# Editing a minibinder against a bacterial acyl-CoA thioester hydrolase

The target is a bacterial acyl-CoA thioester hydrolase.

Target sequence: MFSEQFNVRFYETDALAHVSNTVVAGWFESGREPIFKLFSPNLDLRNWPLILASYKIDFHLQIFYGKPVEVRTYVSRIGNSSFETYQEIWQQNQKVASGNTTLVRFDFSSNKAVPIEAEIKSQLQEHFYPQQESAK

Starting binder sequence: ELTEEERRFFLRNMLRMFRLFRRLRRRMLPPWKKYAGPGGSVTATMRAVRKKDGSYSIEITFSAN

The predicted pose of the binder on its target:
């Protein structure tokens, strides 16, 4: 499991003081950075090795300004050329959001999905979260 | 029947979902077009669902054929 903590900033609320869905998406993306580093240790955007195939966010509870949030990131499925992350956002000991993201190992020189490197598969497995819904 | 407050809450959540879809589509469409290749097509879809407990979800998918 990877964990990252953020403070909710005033800039991150919309005009009605509610945290925007794009902010939640940004927190989830930031929480995936340790996984991104497995594929691209220097985070080289010119040779980025992943494309997003599916993105699901469940919004459970309202997220409040002025209180920190914790993003927890797990790997929920590992395929040949794709994998799925499972992520949670916690505030004040409550799960306020969760999400699943499917990412594809992509080679831009050939414009094709390619197998995930064996060493990276082993590292992804270290953060595996056995969700009963994901195991179906 | 929805109250005025419930209608405003629903509309704000729909706007938030649309902003999320727009942002993700903008970022992901270029690499998906490369994956689809010349003569291929890319489909980007959004599904938004309000659940019985008042929570809601958004699901965004990309595909090529």
């Amino acid at each position: 499991m990877f964990s990252e903590q953020f403070n909710v900033r005033f800039y991150e609320t919309d005009a009605l003081a509610h945290v925007s869905n794009t902010v939640v998406a940004g927190w989830f993306e930031s929480g995936r950075e340790p996984i991104f580093k497995l594929f691209s240790p220097n985070l080289d955007l010119r040779n980025w090795p992943l494309i997003l195939a599916s993105y699901k966010i469940d919004f459970h509870l309202q997220i409040f300004y002025g209180k920190p949030v914790e993003v927890r990131t797990y790997v929920s499925r590992i395929g040949n050329s794709s994998f799925e992350t499972y992520q949670e956002i916690w505030q004040q000991n409550q799960k306020v959001a969760s999400g699943n993201t499917t990412l594809v190992r992509f080679d831009f020189s050939s414009n094709k999905a390619v197998p995930i490197e064996a060493e990276i598969k082993s590292q992804l497995q270290e953060h595996f979260y056995p969700q009963q819904e994901s195991a179906k | 029947e929805l109250t005025e407050e419930e209608r405003r809450f629903f509309l704000r959540n729909m706007l938030r979902m649309f902003r999320l879809f727009r942002r993700l589509r903008r970022r992901m469409l270029p690499p998906w077009k490369k994956y689809a290749g010349p003569g291929g097509s890319v489909t980007a879809t959004m599904r938004a669902v309000r659940k019985k407990d008042g929570s809601y979800s958004i699901e965004i998918t990309f595909s090529a054929n």

All structures and binding outcomes here are computational predictions, not measurements.

## Mutant 1: Arg16 and Ser57

Asparagine in place of Arg16 and tyrosine in place of Ser57, applied to the starting binder, yield a looser predicted binder. Arg16, on the binder's first helix, forms a salt bridge with target Asp14 and rests against target Asn21. Ser57, on its second strand, touches target Asp58. The mutant cannot be placed reliably on the target. Losing the charge pair is a plausible cost, but either edit could be responsible. The starting design remains the current lead.

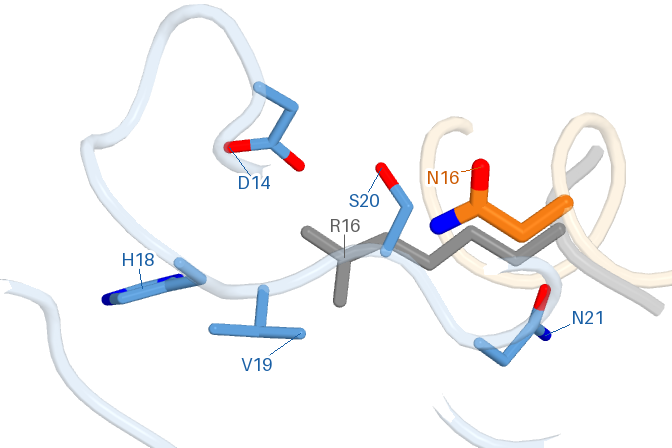
Asparagine in place of Arg16, with the old side chain gray, the new one orange, and target Asp14, His18, Val19, Ser20 and Asn21 blue. In every panel, a dashed line is a polar contact in that particular model; a bond that most other predictions lack is treated as absent in the text.

## Mutant 2: Trp32 and Tyr56

Here is the call for histidine in place of Trp32 with lysine in place of Tyr56: predicted binding is far down. The helix residue Trp32 lies across target Ile51, Leu52 and Ala53 and hydrogen-bonds to the Leu52 backbone. On the binder's strand, Tyr56 hydrogen-bonds to target Asn21 and meets target Phe59 through both packing and backbone pairing. No dependable pose emerges. Removing two large aromatics probably sacrifices buried surface, and neither edit is kept.

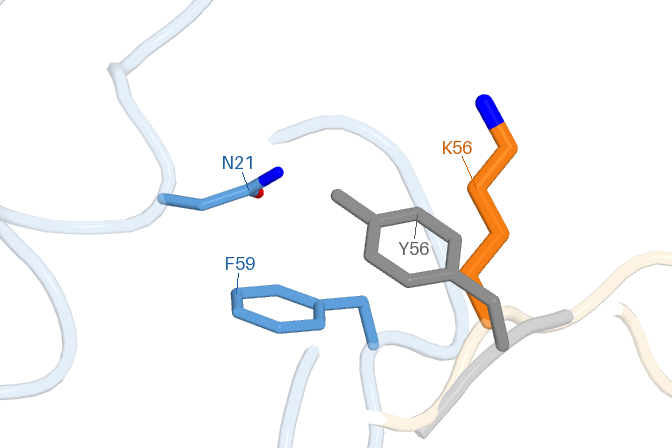
Lysine in place of Tyr56, beside target Asn21 and Phe59.

## Mutant 3: Trp32

Relative to the current lead, leucine in place of Trp32 is predicted to disfavor complex formation. The bound arrangement is again uncertain, but this time the loss belongs to a single edit. Leucine is hydrophobic, yet it has neither the broad ring that covers target Ile51 through Ala53 nor a side-chain hydrogen-bond donor. Greasiness alone seems insufficient here, and Trp32 stays.

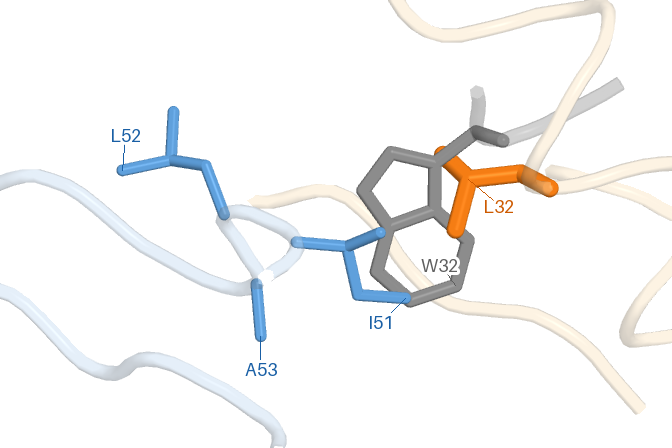
Leucine in place of Trp32, with target Ile51, Leu52 and Ala53.

## Mutant 4: Ile58 and Glu59

Asparagine in place of Ile58 and valine in place of Glu59 yield a much looser binder in the prediction. Binder Ile58 pairs its backbone with target Ile57 and packs against it, while binder Glu59 leans on target Lys56. With no trustworthy pose, the new contacts are unknown. A polar amide may suit the nonpolar site poorly, though removing an acid beside a lysine could also hurt. Both edits are dropped.

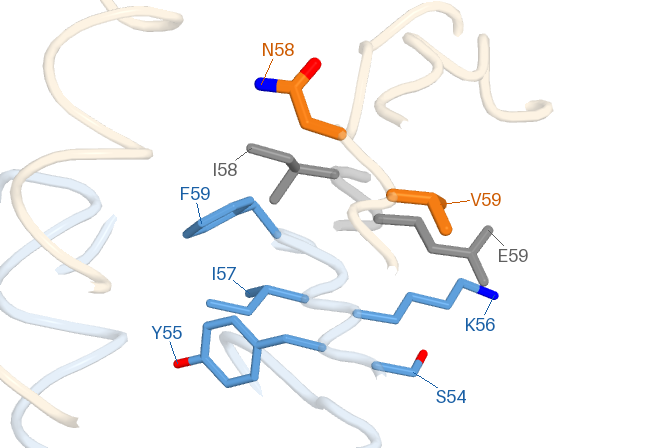
Asparagine in place of Ile58 and valine in place of Glu59, laid onto the earlier design's pose beside target Ser54, Tyr55, Lys56, Ile57 and Phe59.

## Mutant 5: Phe9 and Pro31

For tyrosine in place of Phe9 with lysine in place of Pro31, the computed call is that binding is up. Neither aromatic at binder position 9 holds a consistent target contact in this comparison. Pro31 touches target Ile51 and Phe108, whereas Lys31 keeps only Ile51, so the contacts don't explain the gain. Removing a proline may steady the helix, but that edit is not tested alone. This mutant becomes the current lead.

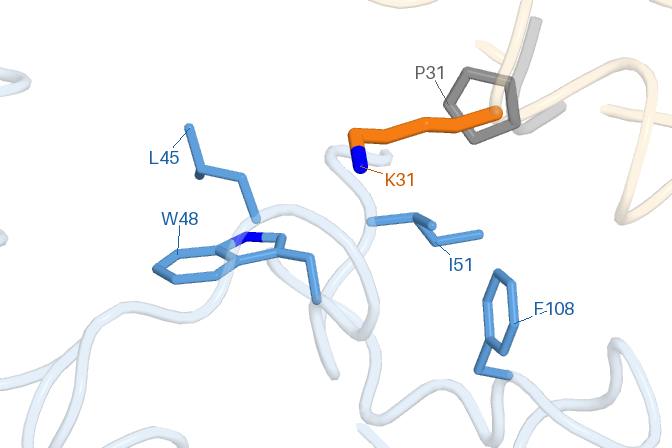
Lysine in place of Pro31, among target Leu45, Trp48, Ile51 and Phe108.

## Mutant 6: Arg16 and Trp32

Against the current lead, glutamine in place of Arg16 with leucine in place of Trp32 seems to disfavor the modelled complex. Gln16 trades the salt bridge for hydrogen bonds to target Asp14 and Asn21. Leu32 retains target Ile51 but loses Leu52 and Ala53, including the backbone hydrogen bond. Nearby, binder Lys34 gains a hydrogen bond to target Asn111, and binder Tyr35 leaves target Lys112. Mutant 3 suggests the leucine explains at least part of the decline. Neither edit is kept.

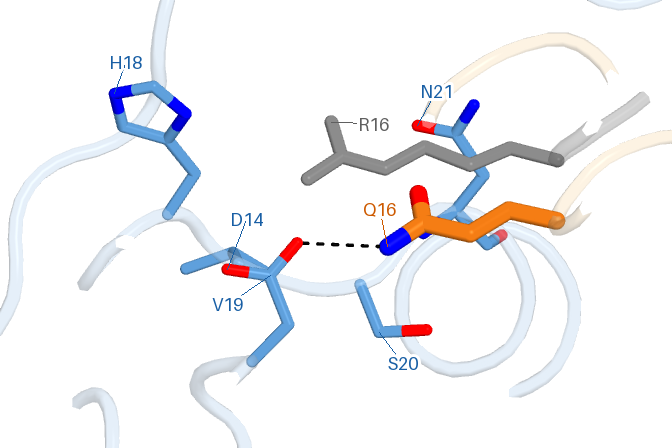
Glutamine in place of Arg16, near target Asp14, His18, Val19, Ser20 and Asn21.

## Mutant 7: Tyr56 and Ile60

Histidine in place of Tyr56 and valine in place of Ile60 are expected to yield a looser binder. Both positions keep their backbone pairing, with target Phe59 and Tyr55 respectively, and His56 still rests on Phe59. The shorter Val60, however, no longer packs against target Tyr55, and binder Tyr35 loses target Ile51. Side-chain fit apparently matters even when strand pairing survives, though the two edits cannot be separated. The current lead stands.

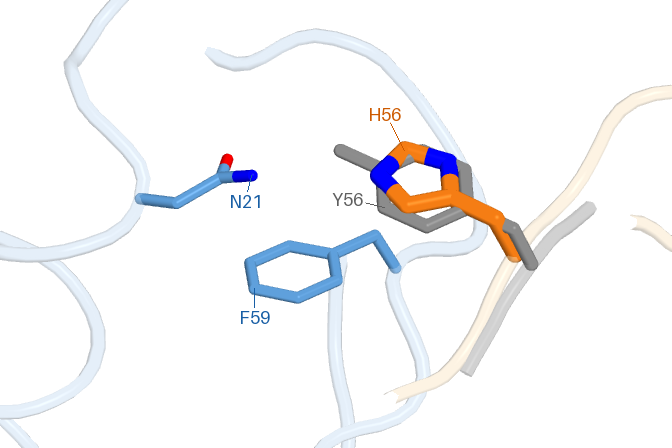
Histidine in place of Tyr56, next to target Asn21 and Phe59.

## Mutant 8: Arg16 and Trp32

Here is the call for threonine in place of Arg16 with isoleucine in place of Trp32: computed binding is sharply down. The edits remove both the charge that pairs with target Asp14 and the ring that covers target Ile51 through Ala53, and the model settles on no clear pose. Both newcomers also branch at the beta carbon, which helices tend to dislike, so that may add to the cost. The pair is discarded.

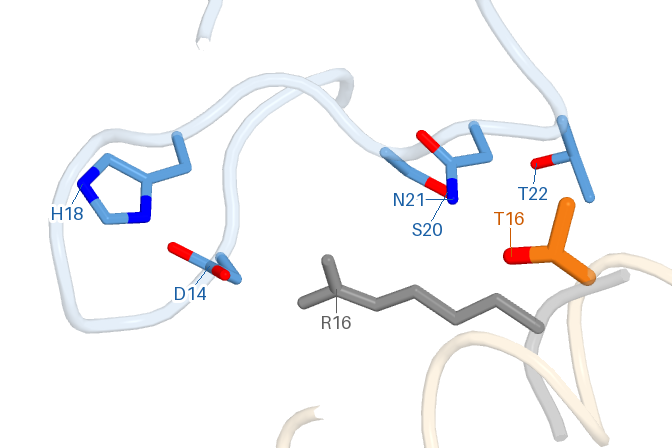
Threonine in place of Arg16, with target Asp14, His18, Ser20, Asn21 and Thr22.

## Mutant 9: Lys31 and Trp32

Relative to the current lead, tyrosine in place of Lys31 with leucine in place of Trp32 is computed to disfavor binding. Tyr31 contacts target Phe108 instead of Ile51, and Leu32 only grazes Ile51. Binder Asn13, Leu20 and Met28 pick up target Asn21, Thr22 and Ile51 respectively, while binder Tyr35 loses target Lys112. An aromatic next door does not appear to substitute for the tryptophan, and neither edit carries forward.

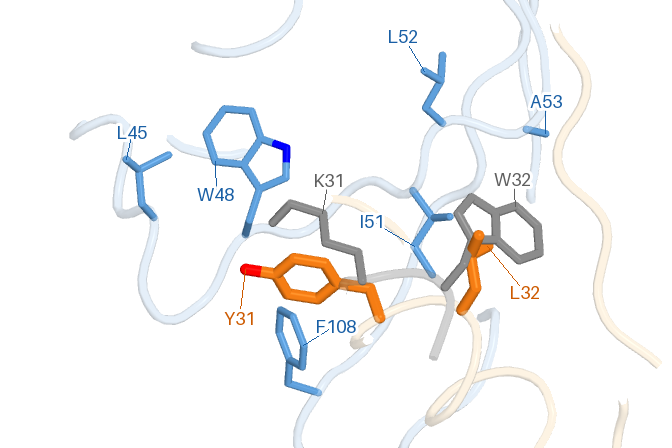
Tyrosine in place of Lys31 and leucine in place of Trp32, with target Leu45, Trp48, Ile51, Leu52, Ala53 and Phe108.

## Mutant 10: Met17

Leucine in place of Met17 yields a binder predicted to be about equivalent to the current lead. Met17 reaches from the helix to target Phe59. Leucine preserves that contact and adds one with target Asn21. The two residues are similar in size, nonpolar and comfortable in a helix, which probably explains the tolerance. Met17 is retained.

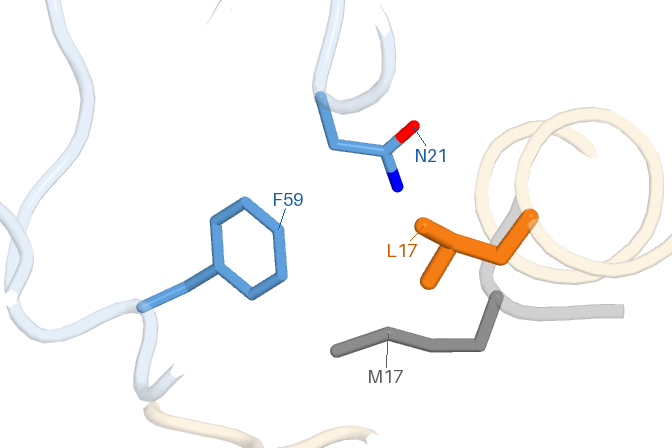
Leucine in place of Met17, beside target Asn21 and Phe59.

## Mutant 11: Leu24

The call for aspartate in place of Leu24 is that predicted binding is up. Leu24, on the helix, simply packs against target Tyr55. Aspartate maintains the contact and adds a hydrogen bond to that residue. Tyrosine carries a hydroxyl as well as a ring, so a carboxylate may complement it better than a purely nonpolar group does. Elsewhere, binder Lys31 gains target Phe108 and binder Tyr35 loses target Ile51. Asp24 joins the current lead.

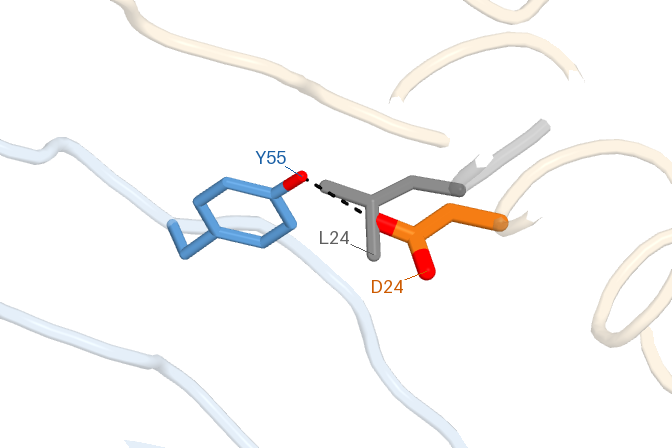
Aspartate in place of Leu24, next to target Tyr55.

## Mutant 12: Met17 and Trp32

Compared with the current lead, isoleucine in place of Met17 with leucine in place of Trp32 is predicted to disfavor complex formation strongly. Met17 now touches target Asn21, Thr22 and Phe59, but Ile17 merely brushes Asn21. Leu32 hardly reaches target Ile51 and lacks the hydrogen bond to target Leu52. Binder Lys31 also loses target Ile51. Two separate parts of the helix thus lose their grip, which new packing by binder Met28 and Ile58 apparently cannot offset. Both edits are dropped.

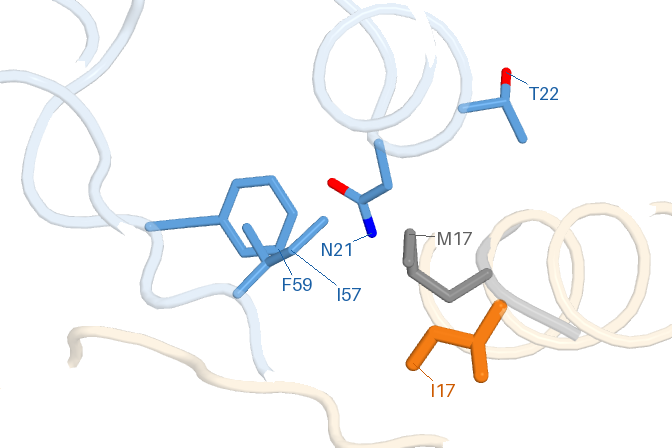
Isoleucine in place of Met17, among target Asn21, Thr22, Ile57 and Phe59.

## Mutant 13: Arg27

Tyrosine in place of Arg27 yields a binder modelled as roughly equal to the current lead. The helix gives up a salt bridge to target Glu29, and the tyrosine only skims target Leu45. Meanwhile, the backbone of binder Asn13 gains a hydrogen bond to target Asn21, and binder Leu20 leaves target Ala25. The salt bridge may be worth little, or the other shifts may compensate. Arg27 stays.

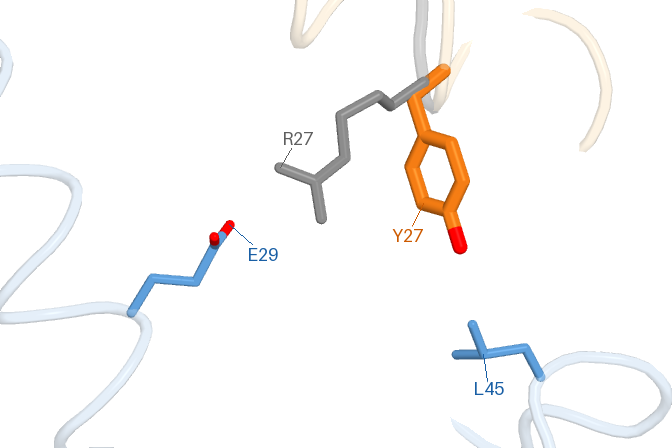
Tyrosine in place of Arg27, with target Glu29 and Leu45.

## Mutant 14: Ile58

Here is the call for arginine in place of Ile58: predicted binding is far down. In the current lead, this strand position pairs backbone to backbone with target Ile57. The mutant has no reliable bound pose. A likely reason is that a long, charged side chain fits badly beside the nonpolar target Ile57 and Phe59, upsetting the pairing. The edit is rejected.

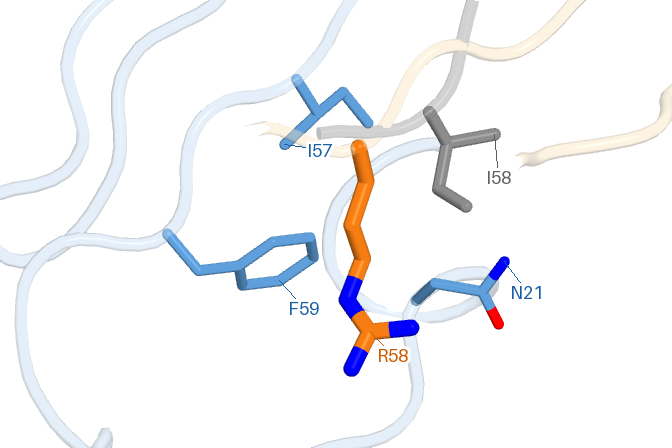
Arginine in place of Ile58, near target Asn21, Ile57 and Phe59.

## Mutant 15: Ile58

Relative to the current lead, valine in place of Ile58 seems to favor complex formation in the model. Backbone pairing with target Ile57 is unchanged. Elsewhere, the backbone of binder Asn13 gains a hydrogen bond to target Asn21, binder Leu20 moves from target Ala25 to Thr22, and binder Lys51 loses a salt bridge with target Asp58.

Unlike asparagine or arginine, valine keeps isoleucine's nonpolar, beta-branched character, which suits a strand. Being one carbon smaller, it may let the helix settle differently, although the local contacts don't establish this. Val58 enters the current lead.

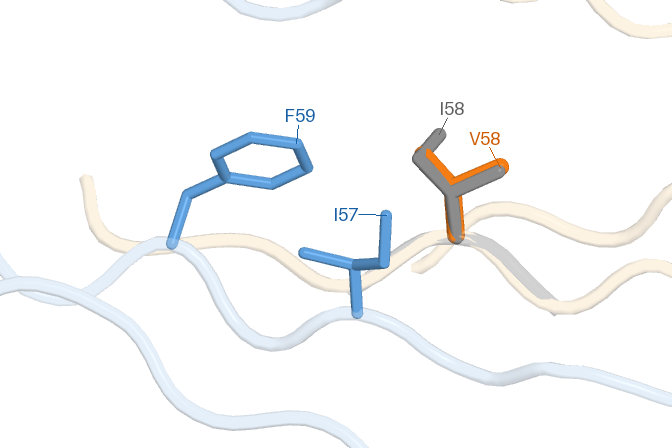
Valine in place of Ile58, beside target Ile57 and Phe59.

## Mutant 16: Asn13

Glutamine in place of Asn13 yields a binder expected to match the current lead. Asn13, on the helix, rests against target Asn21 and hydrogen-bonds to it through the binder's own backbone. Glutamine keeps that bond and exchanges the packing for a side-chain hydrogen bond. The longer amide looks like an even trade, and Asn13 remains.

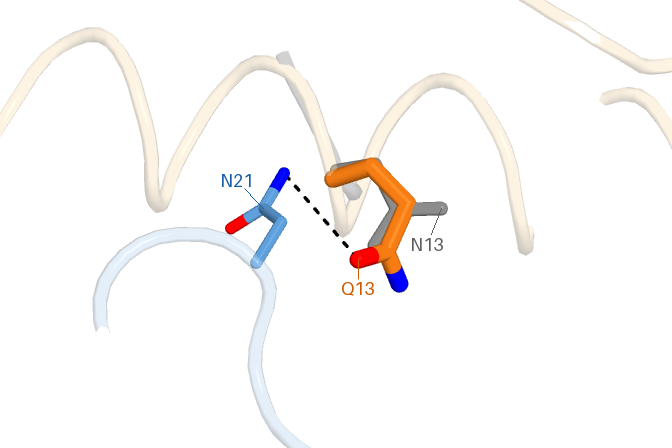
Glutamine in place of Asn13, next to target Asn21.

## Mutant 17: Met28 and Tyr35

For glutamate in place of Met28 with leucine in place of Tyr35, the call is that computed binding is up. Glu28 keeps methionine's contact with target Leu52 and adds a hydrogen bond to its backbone. Leu35 stays on target Phe106 and touches Lys112 instead of Ala113. Binder Arg23 also gains a salt bridge with target Glu29, and binder Lys31 bonds to the backbone of target Leu50. The added polar contacts may explain the gain, but neither edit can claim it alone. Both carry forward.

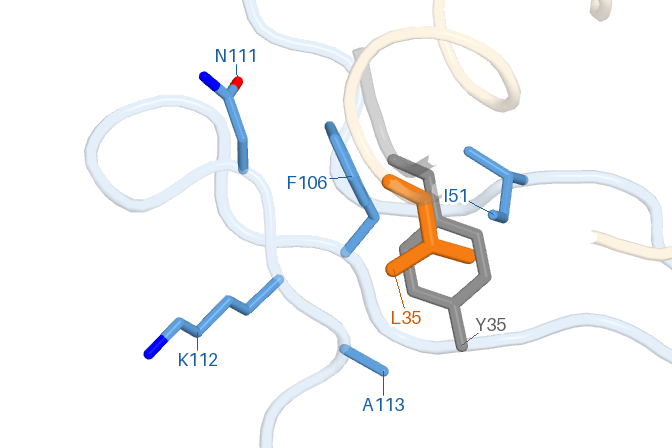
Leucine in place of Tyr35, among target Ile51, Phe106, Asn111, Lys112 and Ala113.

## Mutant 18: Asn13

Against the current lead, threonine in place of Asn13 is predicted to disfavor complex formation heavily. Thr13 still touches target Asn21, but the backbone hydrogen bond disappears, and binder Leu20 loses target Thr22. Since asparagine and glutamine both support that bond, threonine's beta branch may distort or shift this stretch of helix. The edit is not kept.

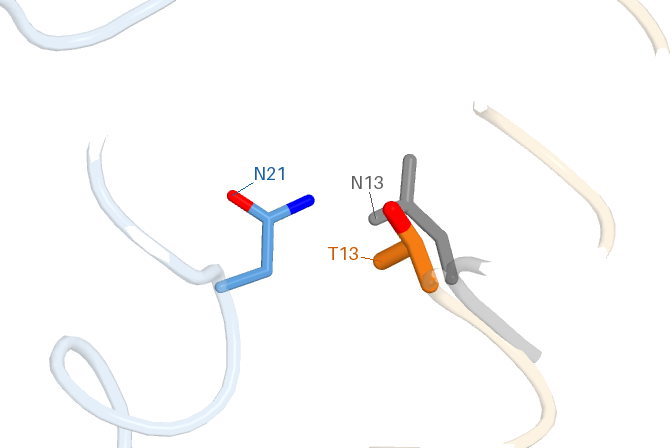
Threonine in place of Asn13, beside target Asn21.

## The overall best design

The best design is mutant 17: ELTEEERRYFLRNMLRMFRLFRRDRRRELPKWKKLAGPGGSVTATMRAVRKKDGSYSVEITFSAN

It carries tyrosine in place of Phe9, aspartate in place of Leu24, glutamate in place of Met28, lysine in place of Pro31, leucine in place of Tyr35 and valine in place of Ile58. Its predicted binding is far better than the starting design's, and its interface is modelled with confidence. In this complex, binder Tyr9 hydrogen-bonds to target Gln62.

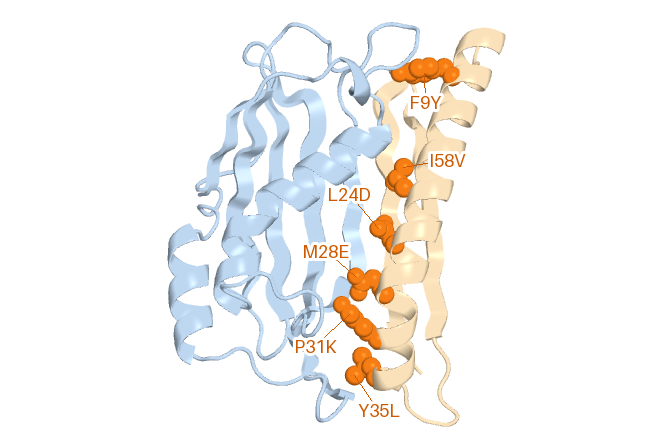
The whole final complex, with the target pale blue, the binder pale orange and side chains that differ from the start as orange spheres.

## What this target wants from a binder

The predictions favor a strand that pairs with the target's backbone, with binder positions 56, 58, 60 and 62 meeting target Phe59, Ile57, Tyr55 and Ala53. Position 58 does best with a compact nonpolar side chain: valine beats isoleucine, and arginine fares very poorly. Binder Tyr56 and Ile60 look worth keeping, though they are changed only in paired edits.

On the helix, the clearest preference is tryptophan at 32, covering target Ile51 through Ala53 and bonding to the backbone there. Aspartate at 24 is favored opposite target Tyr55. Position 13 accepts either amide, position 17 accepts methionine or leucine, and position 27 tolerates tyrosine despite losing its salt bridge. Binder Tyr9 with Lys31, and Glu28 with Leu35, are supported as pairs.

The predictions argue against replacing binder Trp32, putting a polar side chain at 58, or using threonine at 13. Giving up binder Arg16 opposite target Asp14 also looks risky, although every mutant that does so carries a second edit.